Engineer: The target is a nucleotidyltransferase domain-containing protein from Cytophagia.

Target sequence: MTDVQAIIELAKDKLVAVYHPLAIYLFGSYAWGEPNKYSDLDFMIIVNDEDELERPESYRGYEALFGLKMATDLLINRKSDFIKRSLHRSTLHYKIYKEGIKLYGDI

Starting antibody Fv, numbered sequentially along each chain: VH: QVQLQQSGPELEKPGASVKISCKASGYSFIYSIMNWVKQSHGKSLEWIGLIRAGNDITSYNQKFRGKATLTVDKSSSTAYMDLLSLTSEDSAVYFCARSDLRDLGLAYWGSGTPVTVSS VL: DIELTQSPAIMSASPGEKVTMTCSASSSVNSIHWYQQKSGTSPKRWIYDTSNLASGVPGRFSGSGSGNSYSLTISSVEAEDDATYYCQQVKDNISTFGSGTKVEIK

Predicted structure:
Amino acid sequence: MTDVQAIIELAKDKLVAVYHPLAIYLFGSYAWGEPNKYSDLDFMIIVNDEDELERPESYRGYEALFGLKMATDLLINRKSDFIKRSLHRSTLHYKIYKEGIKLYGDI
Amino acid sequence: QVQLQQSGPELEKPGASVKISCKASGYSFIYSIMNWVKQSHGKSLEWIGLIRAGNDITSYNQKFRGKATLTVDKSSSTAYMDLLSLTSEDSAVYFCARSDLRDLGLAYWGSGTPVTVSS
Amino acid sequence: DIELTQSPAIMSASPGEKVTMTCSASSSVNSIHWYQQKSGTSPKRWIYDTSNLASGVPGRFSGSGSGNSYSLTISSVEAEDDATYYCQQVKDNISTFGSGTKVEIK
Repeated sequence: MTDVQAIIELAKDKLVAVYHPLAIYLFGSYAWGEPNKYSDLDFMIIVNDEDELERPESYRGYEALFGLKMATDLLINRKSDFIKRSLHRSTLHYKIYKEGIKLYGDI
Repeated sequence: QVQLQQSGPELEKPGASVKISCKASGYSFIYSIMNWVKQSHGKSLEWIGLIRAGNDITSYNQKFRGKATLTVDKSSSTAYMDLLSLTSEDSAVYFCARSDLRDLGLAYWGSGTPVTVSS
Repeated sequence: DIELTQSPAIMSASPGEKVTMTCSASSSVNSIHWYQQKSGTSPKRWIYDTSNLASGVPGRFSGSGSGNSYSLTISSVEAEDDATYYCQQVKDNISTFGSGTKVEIK
């Protein structure tokens, strides 16, 4: 079986190359839960408010991760949107900000 | 590769506190899910709790709430366990062990820290 | 909390014998991990996720089970298998160990 940590690091590096983000968080079962062999790797990618993003924003990320040995779920947010939503305790964004594992960068 | 180096033996008096350490190397500490396990002489293993180094989330065996406190220091890649209000029942070997990220089984173990509480 | 009951607590076996030990959970669990511990040493991961052998574990070991009933089998014991074997479960970020099965090789 392939080392999950190595897969996460590889995915992070590829996502950095695609989005040039301010930060990347790992969230979901691999950050705070009980993963199984079918669990996705969940990434939140936070970009500059000024960045030009093609729609859908995640397409280039999924393309870059093609052939990765684990399924992924990609969320891309502009910094201002992420921070605004993370102020509300009931949101996924709040949980990611408080309990996610920061793989890259700062916001 | 992955190594967990635990602090040395402790001899303490009843009522004292002790802080034992588990220094990790050979992997990125932010992925560490560090578990602590108690084994009294000649007895079975007891799970104390875990701490996730990447986000400081802890989970404790109810038996050890109020007795054990788990922390991490990311800058030194070290996990700590504080044991409070020691009694003779706390005399044991204490292991740190890192979970496998995928199955949460304890893939890597420290060599153990003996704690002896004198009567 | 989920309790894990291991049986037998102690067993003796001669080299070449097949041995089986069990781990019963008080309620259904997703999987069980097994650890081998020799006197004076740290436990070692032996079988993970019910049936996968950890690196370096001899092929004479196997694990099986589902729900609340799991077992570890040694098809033909050898002297080096003299140890205590513990099962473990993880559910809702809470973990439990069984009380262990001590295998004595004669």

Analyst: Every structure and outcome here is computed, not measured.

Engineer: Heavy Arg102 in CDR-H3 rests against target Val4. Does Arg102→Leu make a better or a worse binder?

Analyst: A worse one, as predicted. Leucine keeps target Val4 and adds Tyr30, so the contacts don't explain the loss.

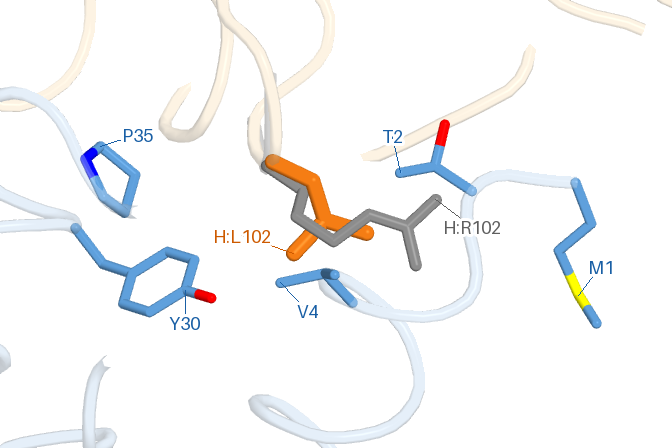
Heavy Arg102→Leu near target Val4 and Tyr30, with the old side chain gray, the new one orange and the target blue. Dashes in these pictures mark polar contacts in a single prediction; a bond that most other predictions lack is treated as absent in the text.

Engineer: Heavy Tyr27 touches target Gln5, heavy Ile30 touches target Ile101, and light Asn93's backbone hydrogen-bonds to target Glu34. Would Tyr27→Ser, Ile30→Phe and Asn93→Gln loosen the hold?

Analyst: Yes, the modelled hold loosens. Each keeps its partner, though serine trades ring packing for a hydrogen bond. Heavy Asn55's packing shifts from target Glu99 to Ile101, but no single cause stands out.

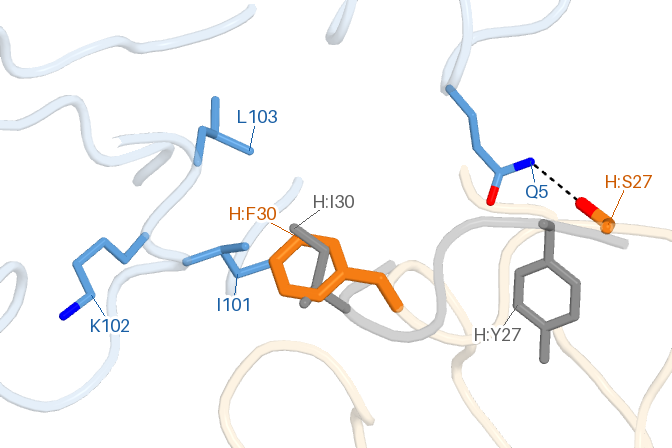
Heavy Ile30→Phe and Tyr27→Ser near target Ile101 and Gln5.

Engineer: Heavy Ser28 grazes target Gln5, and heavy Arg52 lies against target Trp32 while hydrogen-bonding to the Gly33 backbone. How do heavy Ser28→Thr, Arg52→Tyr and Arg102→Val affect the bound state?

Analyst: The predicted bound state is greatly destabilised, with no reliable placement. Losing Arg52's combination of packing and bonding may contribute.

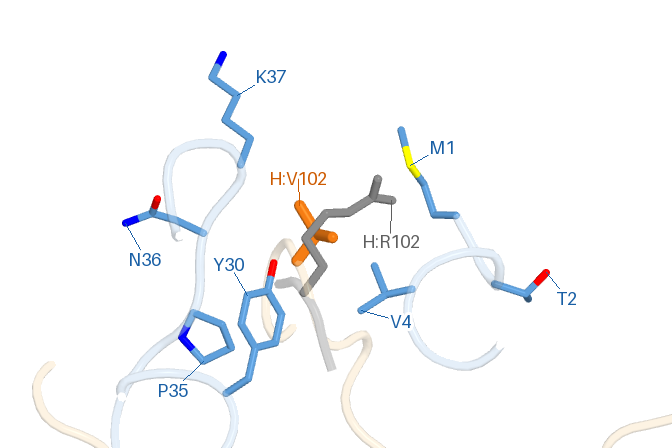
Heavy Arg102→Val near target Val4 and Tyr30.

Engineer: Are heavy Ser28→Tyr and Ile30→Glu, beside target Gln5 and Ile101 respectively, likely to harm binding?

Analyst: Yes, severe harm is predicted. Tyrosine reaches target Gln5, Ala6 and Glu9, but glutamate gives up a hydrophobic contact and sits near Glu9, where like charges probably repel.

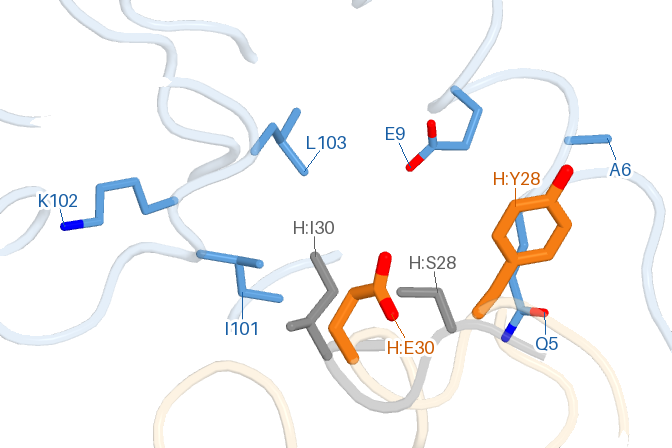
Heavy Ser28→Tyr and Ile30→Glu near target Gln5, Glu9 and Ile101.

Engineer: Heavy Leu101 touches target Val4 and Gln5, and light Asp92's backbone bonds to target Glu34 despite their like charges. Is the binder better or worse with heavy Tyr27→Thr, heavy Leu101→Phe and light Asp92→Gly?

Analyst: Worse, by prediction. Phenylalanine adds target Ile8 and Tyr30, and glycine keeps the bond without the charge. However, threonine only brushes target Met1 and heavy Leu104 leaves target Glu34, which may outweigh those gains.

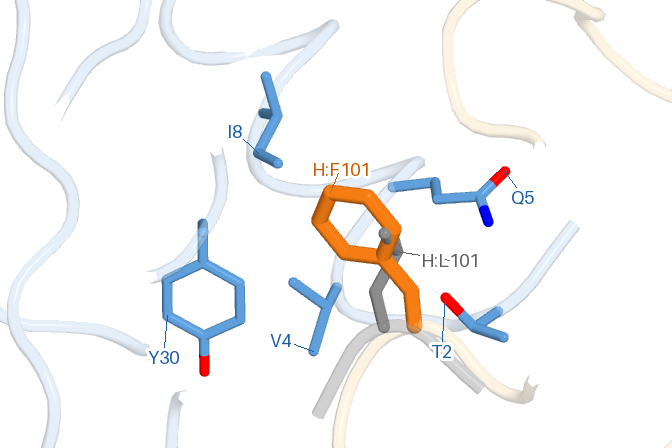
Heavy Leu101→Phe near target Val4, Ile8 and Tyr30.

Engineer: Would heavy Arg52→Asn, beside target Trp32, and heavy Arg102→Met, beside target Val4, loosen the hold when joined by light Tyr48→Gln, a framework position without stable contact?

Analyst: Yes, the computed hold loosens sharply, and the pose becomes uncertain. Arg52 is again a suspect, though heavy Arg102 also changes both times.

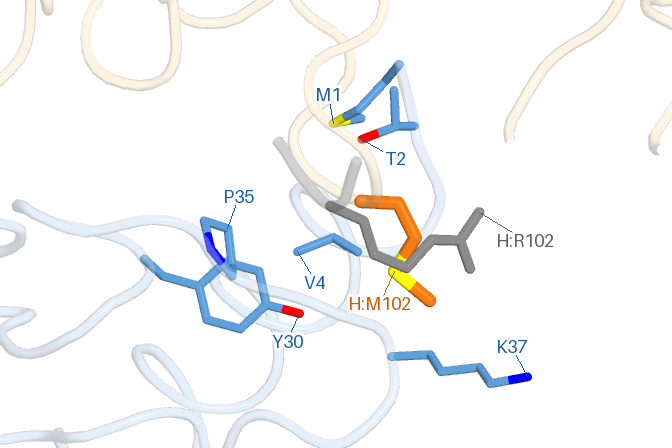
Heavy Arg102→Met near target Val4 and Tyr30.

Engineer: Heavy Tyr31 covers target Gln5, Ile8, Glu9 and Leu103, hydrogen-bonding to Glu9, while heavy Ile57 meets target Glu99. What do Tyr31→Phe and Ile57→His do to the bound state?

Analyst: They strongly destabilise it in the model. Phenylalanine keeps the packing but leaves a ring against target Glu9 with no hydroxyl to bond it, and histidine scarcely reaches Glu99. Either could be costly.

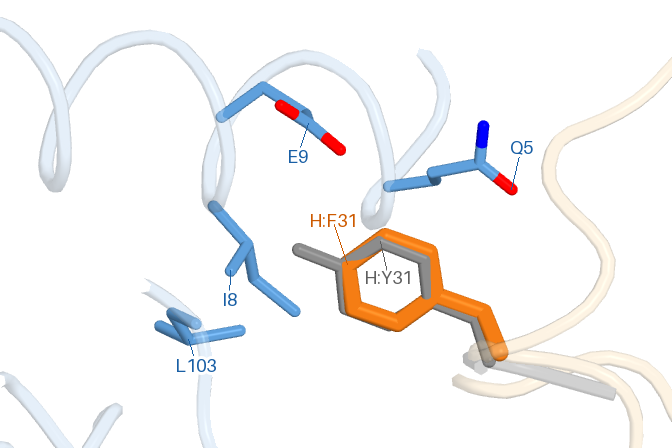
Heavy Tyr31→Phe near target Gln5, Ile8, Glu9 and Leu103.

Engineer: Is heavy Tyr31→Leu at that same patch, with light Asn93→Gln beside target Glu34, likely to be harmful?

Analyst: No, a benefit is predicted, and this becomes the running best. Leucine touches target Gln5, Ile8 and Ile101, while light Gln93 keeps the backbone bond. Heavy Ser28 now bonds to target Glu9, and heavy Ile30 gains target Leu103. Tyrosine's hydrogen bond thus seems replaceable, and leucine may fit the hydrophobic patch better, though neither change is isolated.

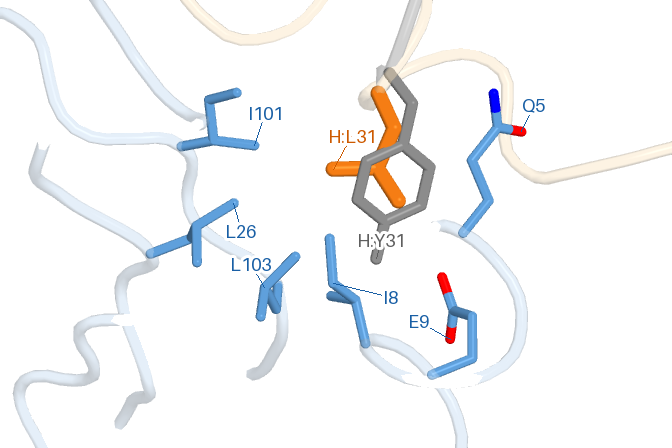
Heavy Tyr31→Leu near target Ile8, Glu9 and Ile101.

Engineer: From there, take heavy Leu31→Ser at that patch, with light Val90→Leu and Lys91→Asn, where both old residues skim target Glu34. Better or worse?

Analyst: Far worse in the prediction, with no dependable pose. Serine is probably too small and polar to cover target Ile8 and Ile101.

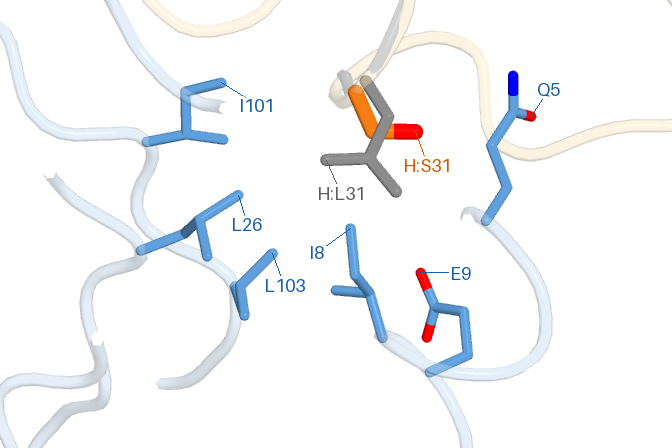
Heavy Leu31→Ser, overlaid on the earlier design's pose, near target Ile8 and Ile101.

Engineer: In the running best, heavy Tyr27 leans on target Asp3. Would Tyr27→Ile loosen the hold?

Analyst: No, the predicted hold is about the same, so the running best stands. Isoleucine just grazes target Gln5, which heavy Ser28 now packs against. The ring seems dispensable.

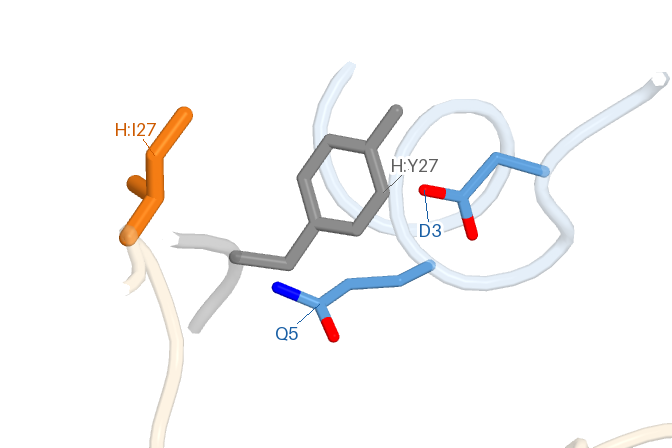
Heavy Tyr27→Ile near target Asp3 and Gln5.

Engineer: Heavy Ile30 sits against target Ile101 and Leu103. How does the bound state respond to heavy Ile30→Phe, heavy Tyr27→His and light Val90→Tyr?

Analyst: It is predicted to be destabilised. Histidine hardly touches target Gln5, phenylalanine adds Glu9, and tyrosine presses on Glu34. Rings may be poor partners for those carboxylates, but the cause is unclear.

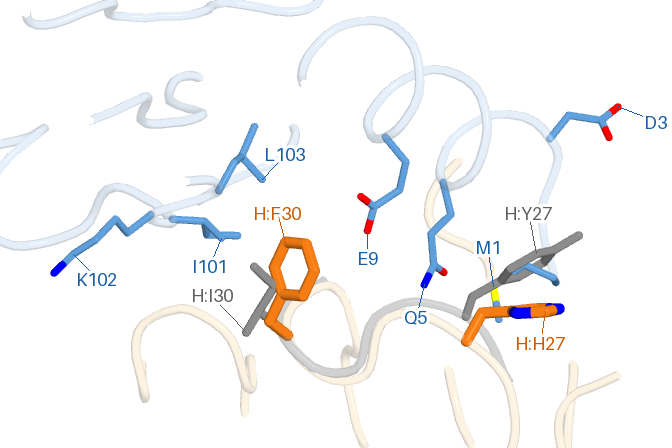
Heavy Ile30→Phe and Tyr27→His near target Gln5, Glu9, Ile101 and Leu103.

Engineer: Are heavy Tyr27→Phe, Ile30→Val and Leu31→Asn likely to be harmful, where the old residues span target Asp3 and the Ile8 patch?

Analyst: Yes, very harmful by prediction. Phenylalanine makes no lasting contact, valine only skims the target, and asparagine retains just target Gln5. A new salt bridge from heavy Arg98 to target Asp3 apparently cannot replace the lost hydrophobic packing.

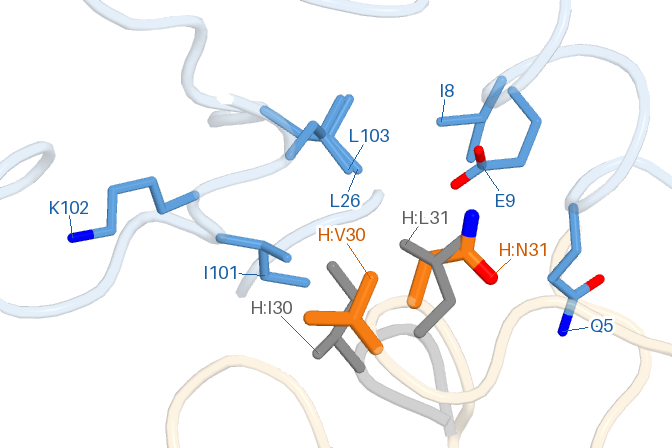
Heavy Leu31→Asn and Ile30→Val near target Gln5, Ile8, Ile101 and Leu103.

Engineer: Heavy Asn55 in CDR-H2 hydrogen-bonds to the backbones of target Ala31 and Glu99. Does Asn55→His give a better or a worse binder?

Analyst: A much worse predicted binder. Histidine keeps the same contacts, so they offer no explanation. Perhaps this site needs a compact amide's geometry.

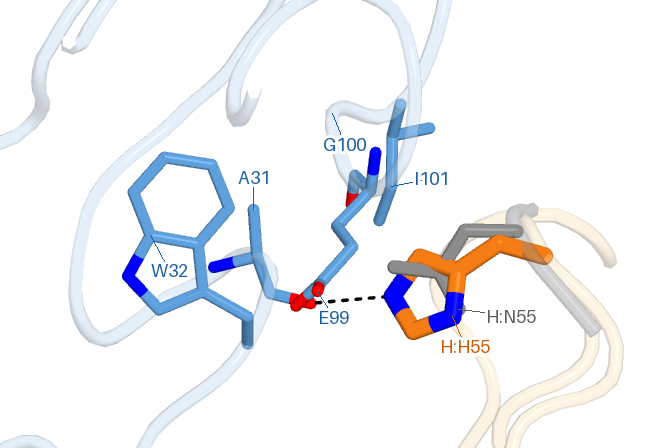
Heavy Asn55→His near target Ala31 and Glu99.

Engineer: Heavy Ser28 bonds to target Glu9, heavy Leu101 touches target Val4 and Gln5, and light Asp92 adjoins target Glu34. Would Ser28→Trp, Leu101→Gln and Asp92→Phe loosen the hold?

Analyst: Yes, it is expected to loosen. Tryptophan spreads over target Glu9, Lys12 and Leu103, and phenylalanine keeps the backbone bond. But glutamine puts a polar group against target Val4 and Tyr30, a plausible cost, and heavy Arg98 loses its bond to target Gln5.

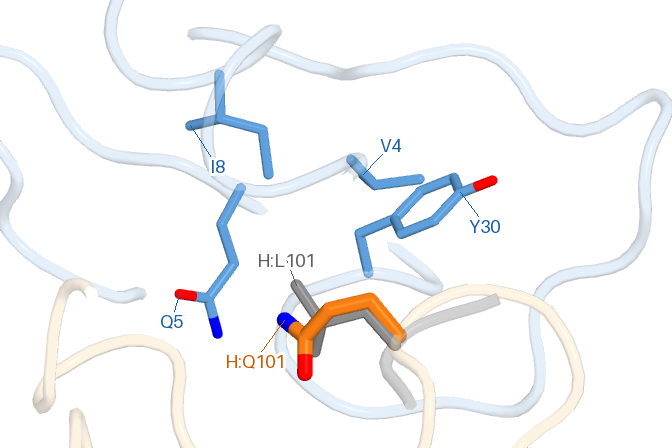
Heavy Leu101→Gln near target Val4 and Tyr30.

Engineer: What does heavy Leu101→Met alone, against target Val4 and Gln5, do to the bound state?

Analyst: The modelled bound state is stabilised, giving a new running best. Methionine adds target Ile8 and Tyr30, and heavy Ile57 gains target Trp32. Phenylalanine made those contacts too in a losing variant, so methionine's flexibility may matter, or phenylalanine's companion changes may have masked a benefit.

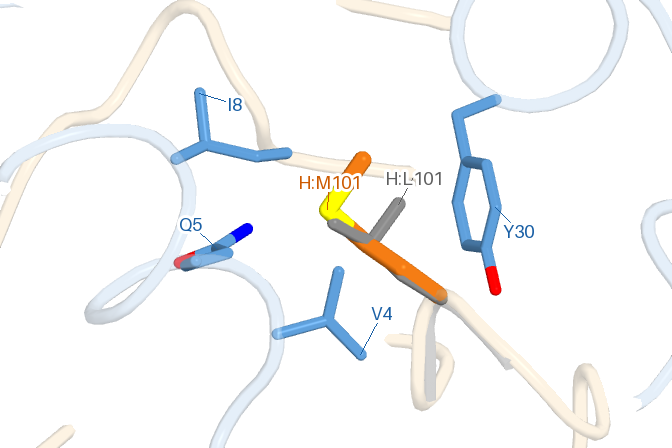
Heavy Leu101→Met near target Val4, Ile8 and Tyr30.

Engineer: Heavy Leu31 now covers target Gln5, Ile8, Ile101 and Leu103, and heavy Arg98 bonds to target Gln5. Are Leu31→Arg and Arg98→Gly likely to be harmful?

Analyst: Yes, the predicted harm is large, and no convincing pose emerges. A charge on that hydrophobic patch is the likely problem.

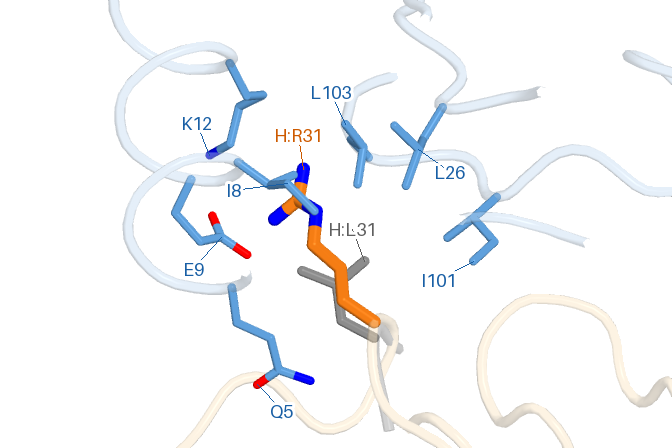
Heavy Leu31→Arg, overlaid on the earlier design's pose, near target Ile8, Ile101 and Leu103.

Engineer: Take heavy Arg98→Gly, heavy Arg102→Leu and light Val90→Lys, beside target Gln5, Val4 and Glu34 respectively. Better or worse?

Analyst: Better, as predicted, and it becomes the running best. Glycine has no steady contact and lysine only brushes target Glu34, but leucine meets target Val4, Tyr30, Pro35 and Asn36. Heavy Met101 gains target Leu26, heavy Ser28 moves from target Glu9 to Gln5, and heavy Ile30 loses its packing. Arg102→Leu lost on its own earlier, so context seems to matter. Perhaps glycine lets CDR-H3 settle differently, but no change can take sole credit.

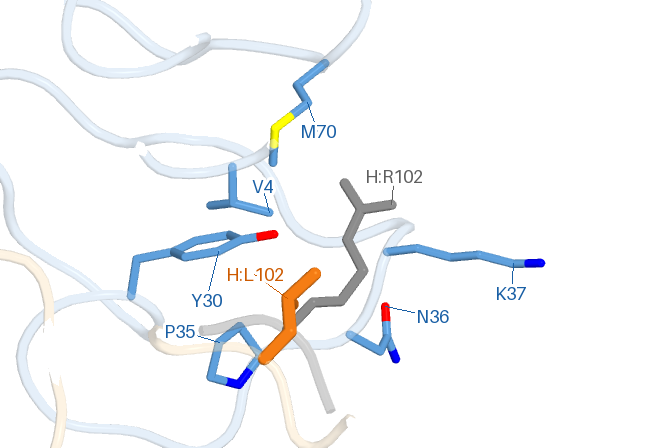
Heavy Arg102→Leu near target Val4, Tyr30, Pro35 and Asn36.

Engineer: Which design is best overall?

Analyst: That last variant, predicted to bind far better than the start and with a confidently modelled interface. It carries heavy Tyr31→Leu, Arg98→Gly, Leu101→Met and Arg102→Leu, plus light Val90→Lys and Asn93→Gln.

Final sequence: VH: QVQLQQSGPELEKPGASVKISCKASGYSFILSIMNWVKQSHGKSLEWIGLIRAGNDITSYNQKFRGKATLTVDKSSSTAYMDLLSLTSEDSAVYFCAGSDMLDLGLAYWGSGTPVTVSS VL: DIELTQSPAIMSASPGEKVTMTCSASSSVNSIHWYQQKSGTSPKRWIYDTSNLASGVPGRFSGSGSGNSYSLTISSVEAEDDATYYCQQKKDQISTFGSGTKVEIK

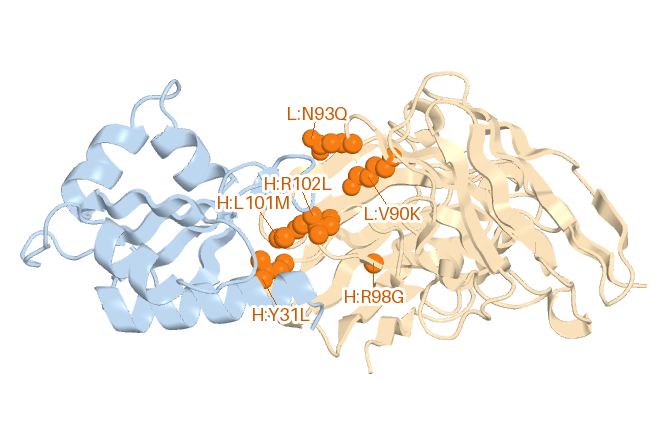
The final complex, with the target pale blue, the binder pale orange and side chains that differ from the start as orange spheres.

Engineer: What does this target want from a binder?

Analyst: The predictions favor nonpolar, non-aromatic side chains at the core: heavy Leu31 on target Ile8, Ile101 and Leu103, heavy Met101 on target Leu26 and Tyr30, and, with its accompanying changes, heavy Leu102 on target Val4 and Pro35. Around these, they favor keeping heavy Asn55 and probably Arg52 to bond the target's backbone, with light positions 92 and 93 offering backbone bonds to target Glu34. Heavy position 27 tolerates isoleucine.

They disfavor histidine at heavy position 55. Less certainly, since other changes came along, they disfavor polar or charged residues at heavy 31, glutamine at heavy 101, and an acid at heavy 30 near target Glu9. Extra contacts alone do not ensure stronger predicted binding.